Editing a nanobody against an Imm33-like protein

The target, an Imm33-like domain-containing protein from Hymenobacter, had this sequence: MAGFESFVEAQQQVCAAFDVEWKPFGFDAIVGVSRNLGQVPPTHGLRLVSEQDGVEWFLWSGEYTDADDFFEPVHASHLIERAPKVIRYLALSSGFRFLIDDAGYEDVWFDEALLLP

The starting nanobody had this one: EVQLVESGGGLVQAGGSLRLSCAASGFSIEDYWGYWYRQAPGKEREWVAAIRDDGTTKYADSVKGRFTISRDNSKNTVYLQMNSLKPEDTAVYYCNVLKYEGLFPSPSYWGQGTQVTVSS

The two are predicted to dock like this:
Amino acid sequence: MAGFESFVEAQQQVCAAFDVEWKPFGFDAIVGVSRNLGQVPPTHGLRLVSEQDGVEWFLWSGEYTDADDFFEPVHASHLIERAPKVIRYLALSSGFRFLIDDAGYEDVWFDEALLLP
Amino acid sequence: EVQLVESGGGLVQAGGSLRLSCAASGFSIEDYWGYWYRQAPGKEREWVAAIRDDGTTKYADSVKGRFTISRDNSKNTVYLQMNSLKPEDTAVYYCNVLKYEGLFPSPSYWGQGTQVTVSS
Repeated sequence: MAGFESFVEAQQQVCAAFDVEWKPFGFDAIVGVSRNLGQVPPTHGLRLVSEQDGVEWFLWSGEYTDADDFFEPVHASHLIERAPKVIRYLALSSGFRFLIDDAGYEDVWFDEALLLP
Repeated sequence: EVQLVESGGGLVQAGGSLRLSCAASGFSIEDYWGYWYRQAPGKEREWVAAIRDDGTTKYADSVKGRFTISRDNSKNTVYLQMNSLKPEDTAVYYCNVLKYEGLFPSPSYWGQGTQVTVSS
């Protein structure tokens, strides 16, 4: 798995930038992704709280829809090919969101609404 | 029909000022986050400024201290005040708005752009 240490370093840099204690986010973890993830800008992410090791990160590109199958569960290792630029955000704690695009925009913020049951 | 329309662009000499407007119709911008982007000929689009629904603002380093993003919900409009303009600010300026309605955002809207030309 090429570049694994560079992903960890990128995660640590993002956590430091937002004053979040870095905790490893393993590539075996399951994330929810849209089928078109990484194919169209912008790319969004949010991290919910899960009580029983459920899916916490939800990641999508372009327009969100409320279709029942909009998100599919995949191992985070799939992001290496599909959307490597999102991996750096995945060590942020529950409550974080991000929005990135091809035009240099990056926004990362905390949304306490994500922590509600 | 839903639209965003940018206006206020034009030709101005270096050091001058312009105020861009982004007027929404067919929907309310009250809960939307507002953004300005720009694209110069032959270059990729770049982000310029953002304003959240709570009034929090963020600026690209190249415009900090010179540009101010603002909003007036009663006029359904987002603004960009551009001061101390430089030839490097020459571009088409685009407005974009995005709304979070719970966990996931509503569809975003984009304007058609307004030209700003800064002569030396």

The modelled site combined a largely hydrophobic patch (the target's Leu46, Trp60, Tyr64 and Phe71) with a stretch from Tyr105 to Trp109 and the nearby Arg97. The nanobody's CDR3 loop covered the patch, while CDR1, CDR2 and the framework met the stretch. Residues are numbered sequentially along each chain, not by an antibody scheme. All structures and outcomes here were computed, and none was measured. Each round was compared with the working design, the best up to that point.

Round 1 made F104R in CDR3, and predicted binding went down. The binder's Phe104 had rested against the target's Leu46, Trp60, Tyr64 and Phe71, and with arginine no reliable complex emerged. A charged group was probably costly among these hydrophobic side chains. The edit was dropped.

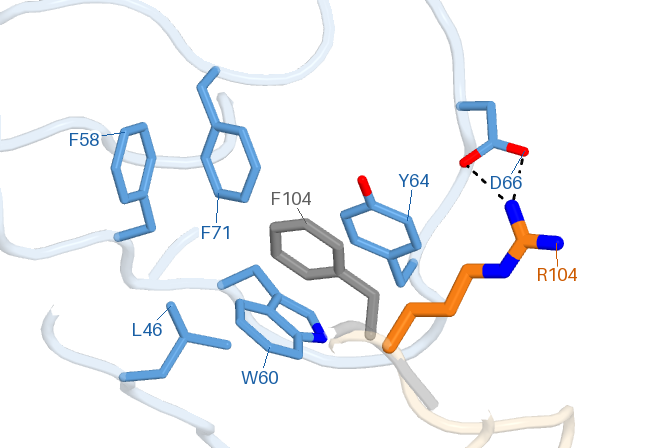
F104R near the target's Leu46, Trp60, Tyr64 and Phe71, with the old side chain gray, the new one orange and target residues blue. Throughout, dashed lines are the polar contacts of just the one model drawn; some don't hold up in repeat predictions, and the text doesn't count them.

Round 2 tried A50Y in CDR2, which underperformed in silico and was discarded. The binder's Ala50 had only grazed the target's Tyr105. The variant could not be placed with confidence, perhaps because there was too little room for a ring.

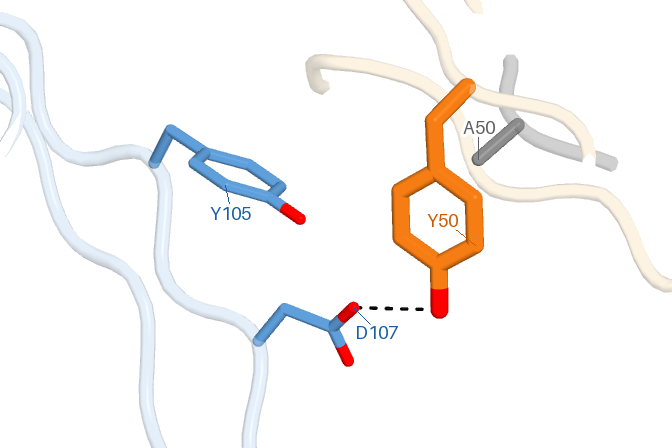
A50Y beside the target's Tyr105 and Asp107.

In round 3, W33N in CDR1 left computed binding about level. The binder's Trp33 had leaned on the target's Trp109, whereas asparagine found no lasting partner. A new hydrogen bond from the binder's Tyr100 to the target's His44 may have offset the loss. The working design kept Trp33.

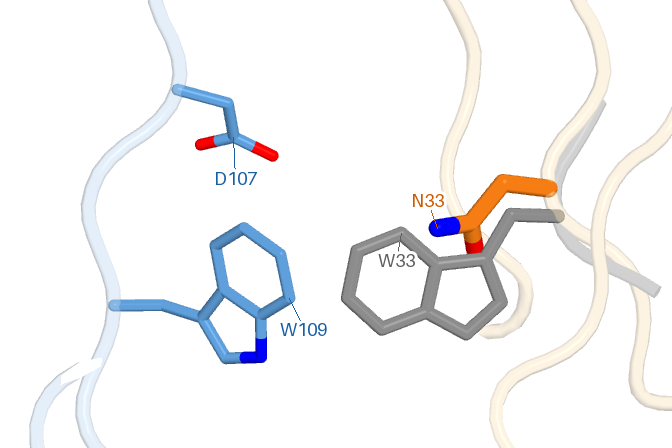
W33N with the target's Asp107 and Trp109.

Round 4 introduced L98W in CDR3, and the calculation favored it. Leucine had just brushed the target's His44, while the larger tryptophan reached the target's Leu99. The added hydrophobic contact apparently outweighed losses further along the binder's loop, where Gly102 gave up a backbone hydrogen bond to the target's Arg97 and Leu103 left the target's Leu48. This became the working design.

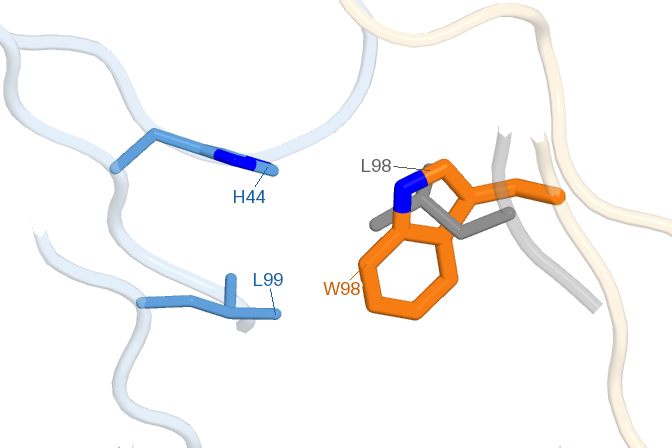
L98W with the target's His44 and Leu99.

Round 5 combined W33I/R52W/L103T, which was predicted to bind far worse and was set aside. The binder's Trp33 and Arg52 had both touched the target's Trp109, and Arg52 had formed a salt bridge with Asp107. The binder's Leu103 had lain against the target's Ala113 and Leu114. No dependable pose remained, and the damage could not be assigned to any one edit.

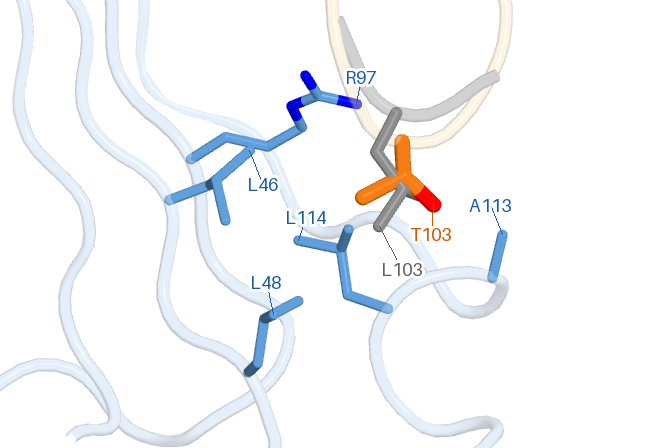
L103T among the target's Leu46, Leu48, Arg97, Ala113 and Leu114.

With Y35R/R52G/F104H in round 6, computed binding fell sharply. The edits removed the binder's Tyr35 from the target's Tyr105, abolished the salt bridge to Asp107 and put a more polar ring in the hydrophobic patch. Any of these could have contributed to the uncertain placement, and none was kept.

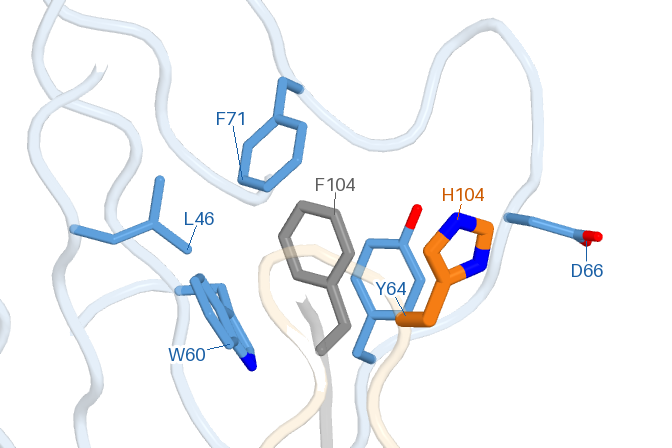
F104H, overlaid on the earlier design's pose, near the target's Leu46, Trp60, Tyr64 and Phe71.

Round 7 tested W33K/A50V/F104Y, which was strongly disfavored by the calculation and rejected. Lysine replaced the ring next to the target's Trp109, valine added bulk beside Tyr105, and tyrosine brought a hydroxyl to the hydrophobic patch. With no trustworthy complex, their effects could not be separated.

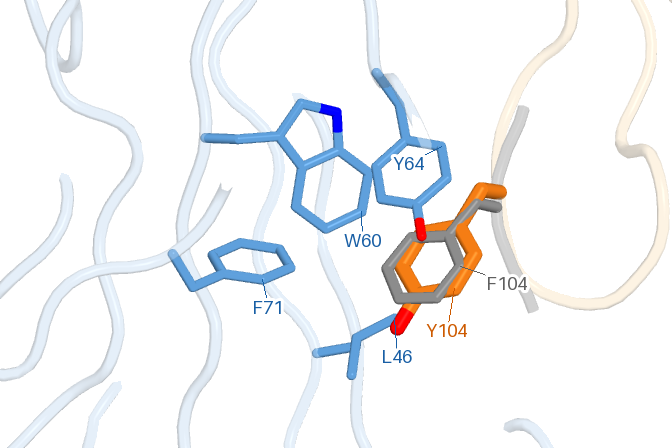
F104Y with the target's Leu46, Trp60, Tyr64 and Phe71.

In round 8, W33I/Y35V/K58E underperformed by a wide margin in silico and was dropped. The binder's Lys58 had formed a salt bridge with the target's Asp107 and a hydrogen bond to the Glu106 backbone. Glutamate there would be expected to repel this acidic stretch, but the rings facing the target's Trp109 and Tyr105 disappeared too, and the pose was unresolved.

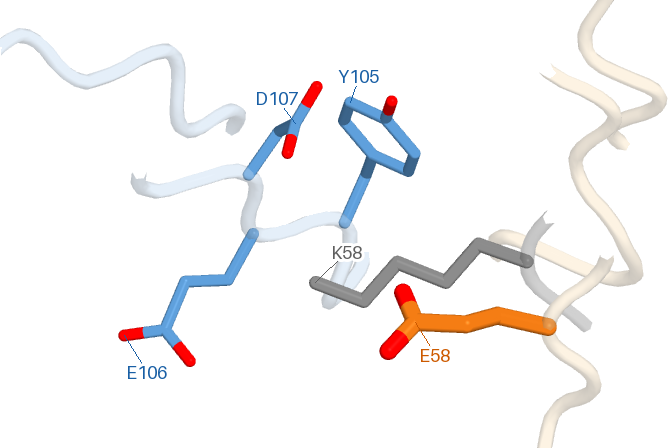
K58E facing the target's Tyr105, Glu106 and Asp107.

Round 9 paired P105G/S106Y in CDR3, and predicted binding went up. Glycine gave up the proline's contact with the target's Trp60. Tyrosine, replacing a serine with no stable partner, settled against the target's Pro42, His44 and Leu99. The binder's Tyr100 also hydrogen-bonded to His44 and its Trp98 reached the target's Trp109, though its Arg52 and Leu103 each lost some packing. A more flexible loop may have helped the new ring fit, but neither edit was tested alone here. Both were carried forward.

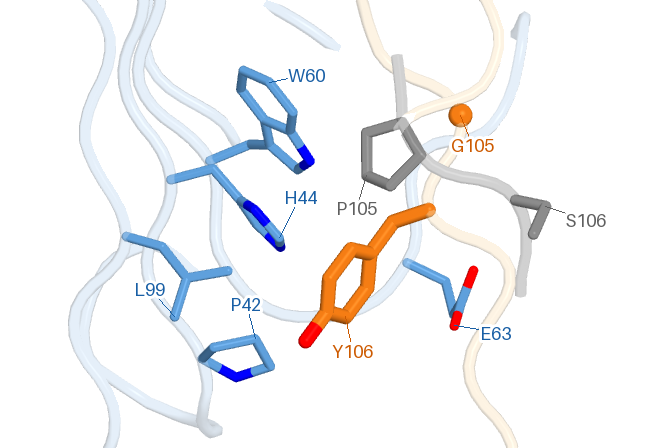
P105G/S106Y with the target's Pro42, His44, Trp60, Glu63 and Leu99.

Round 10 made P107T in CDR3, which outperformed the working design in silico and replaced it. Neither proline nor threonine held a contact with the target, so the effect was presumably indirect, perhaps through loop shape. Among other shifts, the binder's Trp98 traded the target's Trp109 for Pro42 and His44, and the binder's Arg52 returned to Trp109.

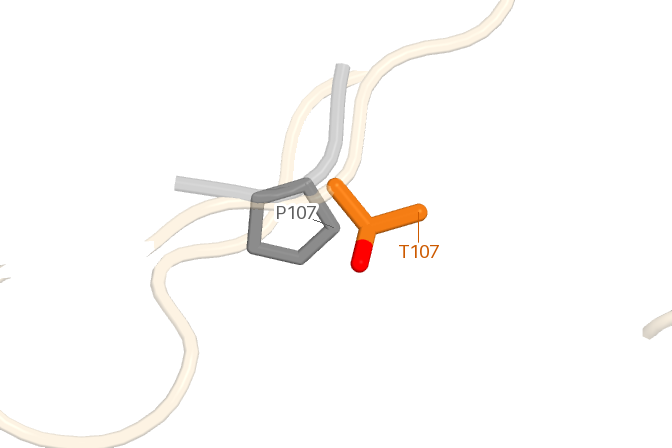
P107T, with no target residue close enough to be drawn.

Round 11 brought W33Y/W98I/K99N, and computed binding dropped steeply. At binder position 33, tyrosine lost the target's Trp109 and only skimmed Asp107. At 98, isoleucine kept none of the tryptophan's contacts with the target's Pro42, His44 and Leu99. Position 99 had no regular partner before or after. The binder's Tyr100 also let go of the target's His44 and Arg97. Lost aromatic packing was a plausible cause, and the set was discarded.

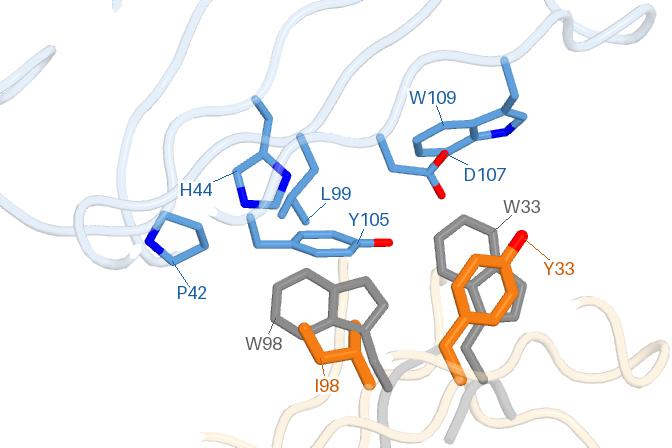
W33Y and W98I with the target's Pro42, His44, Leu99, Asp107 and Trp109.

In round 12, F104L alone was predicted to bind much worse. The binder's Phe104 had by then spanned the target's Leu46, Phe58, Trp60, Tyr64 and Phe71, with a backbone hydrogen bond to Trp60. Leucine retained only the packing against Trp60 and Tyr64, and the binder's Lys58 lost its salt bridge. Together with round 1, this suggested that the patch needed a broad ring as well as hydrophobicity. Phenylalanine stayed.

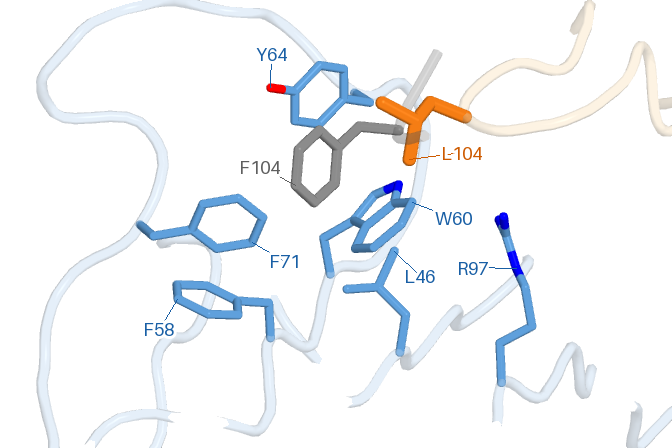
F104L among the target's Leu46, Phe58, Trp60, Tyr64 and Phe71.

Round 13 changed CDR3 with Y100T/L103F/F104H, and the calculation heavily disfavored it. Threonine replaced a ring that had touched the target's His44, Arg97 and Trp109, phenylalanine added bulk near Leu114, and histidine made the patch contact more polar. The model found no convincing arrangement to show which mattered most, and the working design stood.

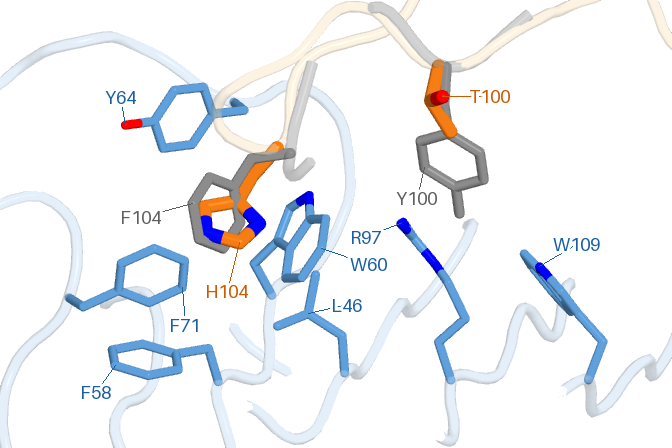
Y100T and F104H, overlaid on the earlier design's pose, with the target's Trp60, Phe71, Arg97 and Trp109.

Round 14 tried Y106F in CDR3, with essentially no change in predicted binding. Both rings lay against the target's His44 and Glu63, so the hydroxyl seemed to contribute little. Tyrosine was retained.

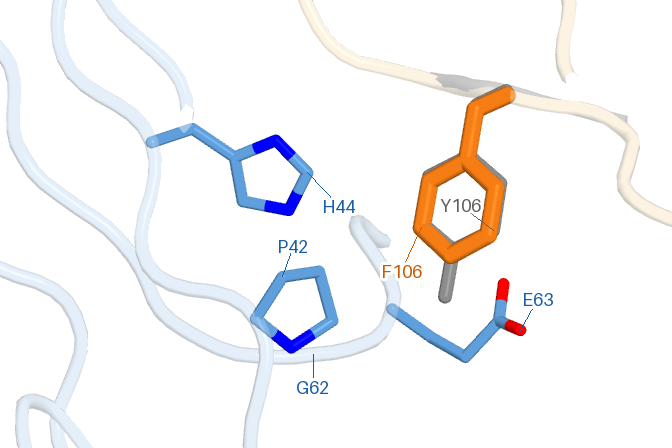
Y106F near the target's Pro42, His44 and Glu63.

In round 15, W33F/R52L/Y106K fell far behind in silico and was abandoned. The set shrank the ring beside the target's Trp109, removed a positive partner of Asp107 and replaced the ring against His44 with lysine. The binder's position became uncertain, as in the other combinations lacking Arg52, though none isolated that residue.

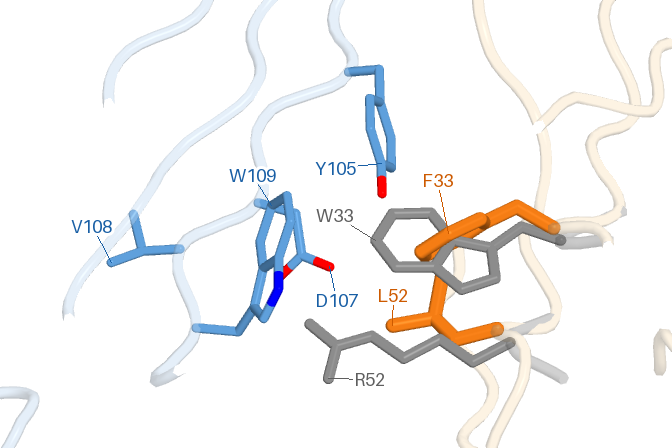
W33F and R52L, overlaid on the earlier design's pose, with the target's Tyr105, Asp107 and Trp109.

Round 16 tested Y100V/L103R/Y106I, which the calculation rated about equal to the working design. Valine kept the target's Arg97 but lost His44 and Trp109, while isoleucine still touched His44. Arginine preserved the contact with the target's Leu114 and the backbone bond to Arg97, reached Leu48, and hydrogen-bonded to the Leu116 backbone. Its long aliphatic stem could evidently stand in for leucine. Gains and losses may have cancelled, and the edits were not adopted.

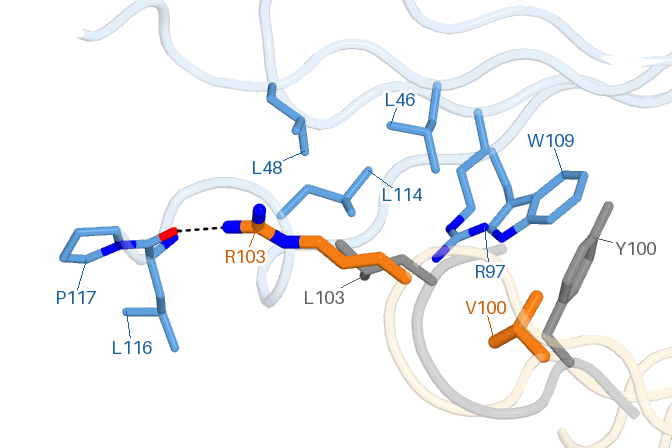
Y100V and L103R with the target's Leu48, Arg97, Trp109, Leu114 and Leu116.

With W98Y/Y106S in round 17, predicted binding declined. Tyrosine at binder position 98 held the target's Leu99 but lost Pro42 and His44, and serine at 106 no longer reached His44 or Glu63. Both smaller side chains covered less of this surface, which likely explained the result. Neither was kept.

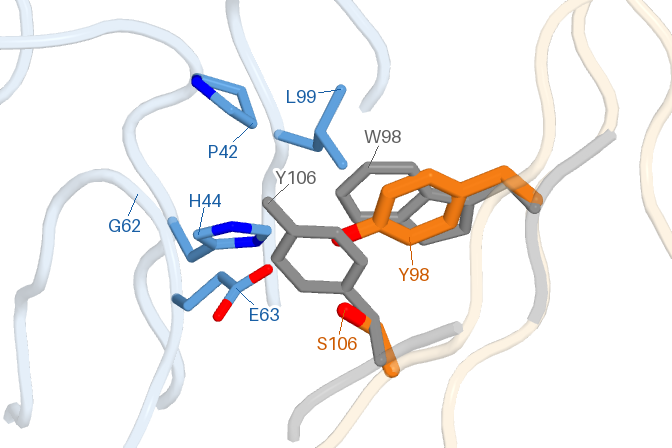
W98Y/Y106S with the target's Pro42, His44, Glu63 and Leu99.

Round 18 made W33L alone, which was predicted to bind far worse and was dropped. Leucine failed to hold the target's Trp109, and the binder's Tyr35 lost a hydrogen bond to the target's Tyr105. Yet asparagine had lost the same Trp109 contact harmlessly in round 3, so that loss was an incomplete explanation. The difference might have lain in the replacement's chemistry or in the CDR3 edits adopted since.

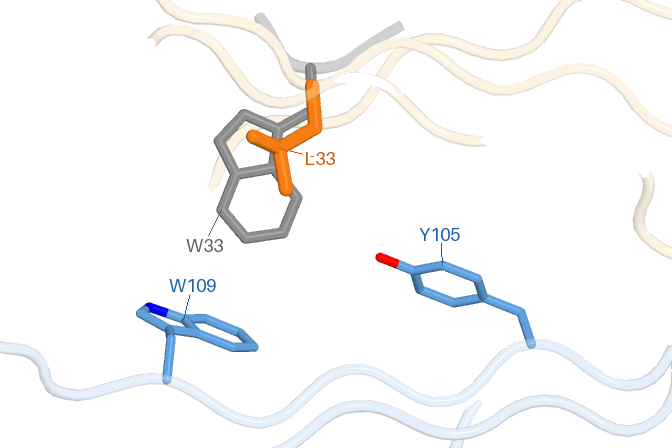
W33L beside the target's Tyr105 and Trp109.

Round 19 combined Y35N/K58Q/G102S, and computed binding rose. Asparagine stayed against the target's Tyr105, though without the tyrosine's hydrogen bond. Glutamine kept the bond to the target's Glu106 backbone and exchanged the Asp107 salt bridge for a hydrogen bond. Serine, like glycine, hardly met the target's Arg97. The binder's Trp98 moved from the target's Pro42 and His44 to Tyr105, its Trp33 gained Asp107, and its Arg52 left Trp109 and bonded to the Val108 backbone. This repacking may have been the benefit, but no single edit could be credited. All three were kept.

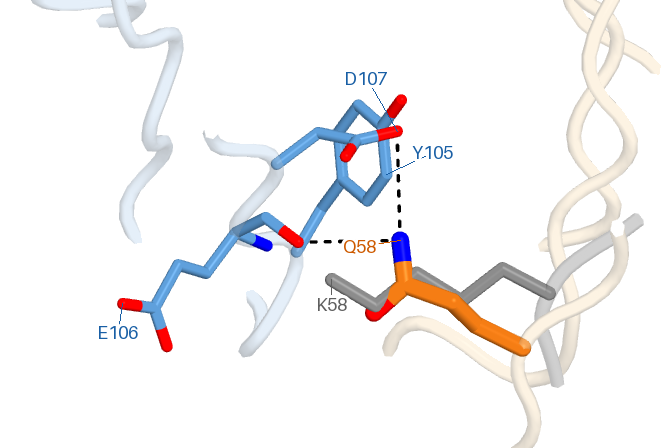
K58Q with the target's Tyr105, Glu106 and Asp107.

That design was the best overall. It carried Y35N/K58Q/L98W/G102S/P105G/S106Y/P107T, had a confidently modelled interface and was predicted to bind far better than the start.

Its sequence was: EVQLVESGGGLVQAGGSLRLSCAASGFSIEDYWGNWYRQAPGKEREWVAAIRDDGTTQYADSVKGRFTISRDNSKNTVYLQMNSLKPEDTAVYYCNVWKYESLFGYTSYWGQGTQVTVSS

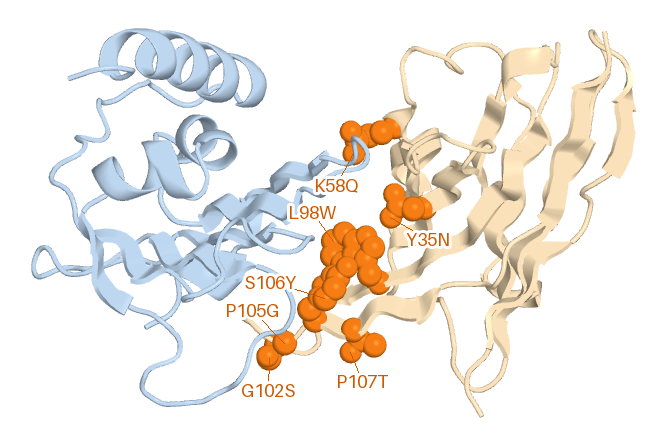
The final complex, with the target pale blue, the binder pale orange and side chains that differ from the start shown as orange spheres.

For this target, the predictions favored phenylalanine at binder position 104 to fill the hydrophobic patch, and tryptophan at 98 near the target's Leu99. They favored a ring or hydrophobic side chain at 106 near the target's His44, with glycine at 105 and threonine at 107 in place of prolines. Tyr100 and Leu103 tied the binder's loop to the target's Arg97, although both could be replaced in one combination.

Along the target's Tyr105 to Trp109 stretch, the preferred binder had Trp33, a small residue at 50, Arg52 to pair with Asp107, and a hydrogen-bond donor at 58 that did not need a charge. The binder's unedited framework residues Tyr37, Arg45 and Trp47 held the target's loop from Asp101 to Tyr105. The calculations argued against arginine or leucine at 104, tyrosine at 50 and leucine at 33. Less directly, they warned against shrinking residue 98, removing Arg52 or placing an acid at 58.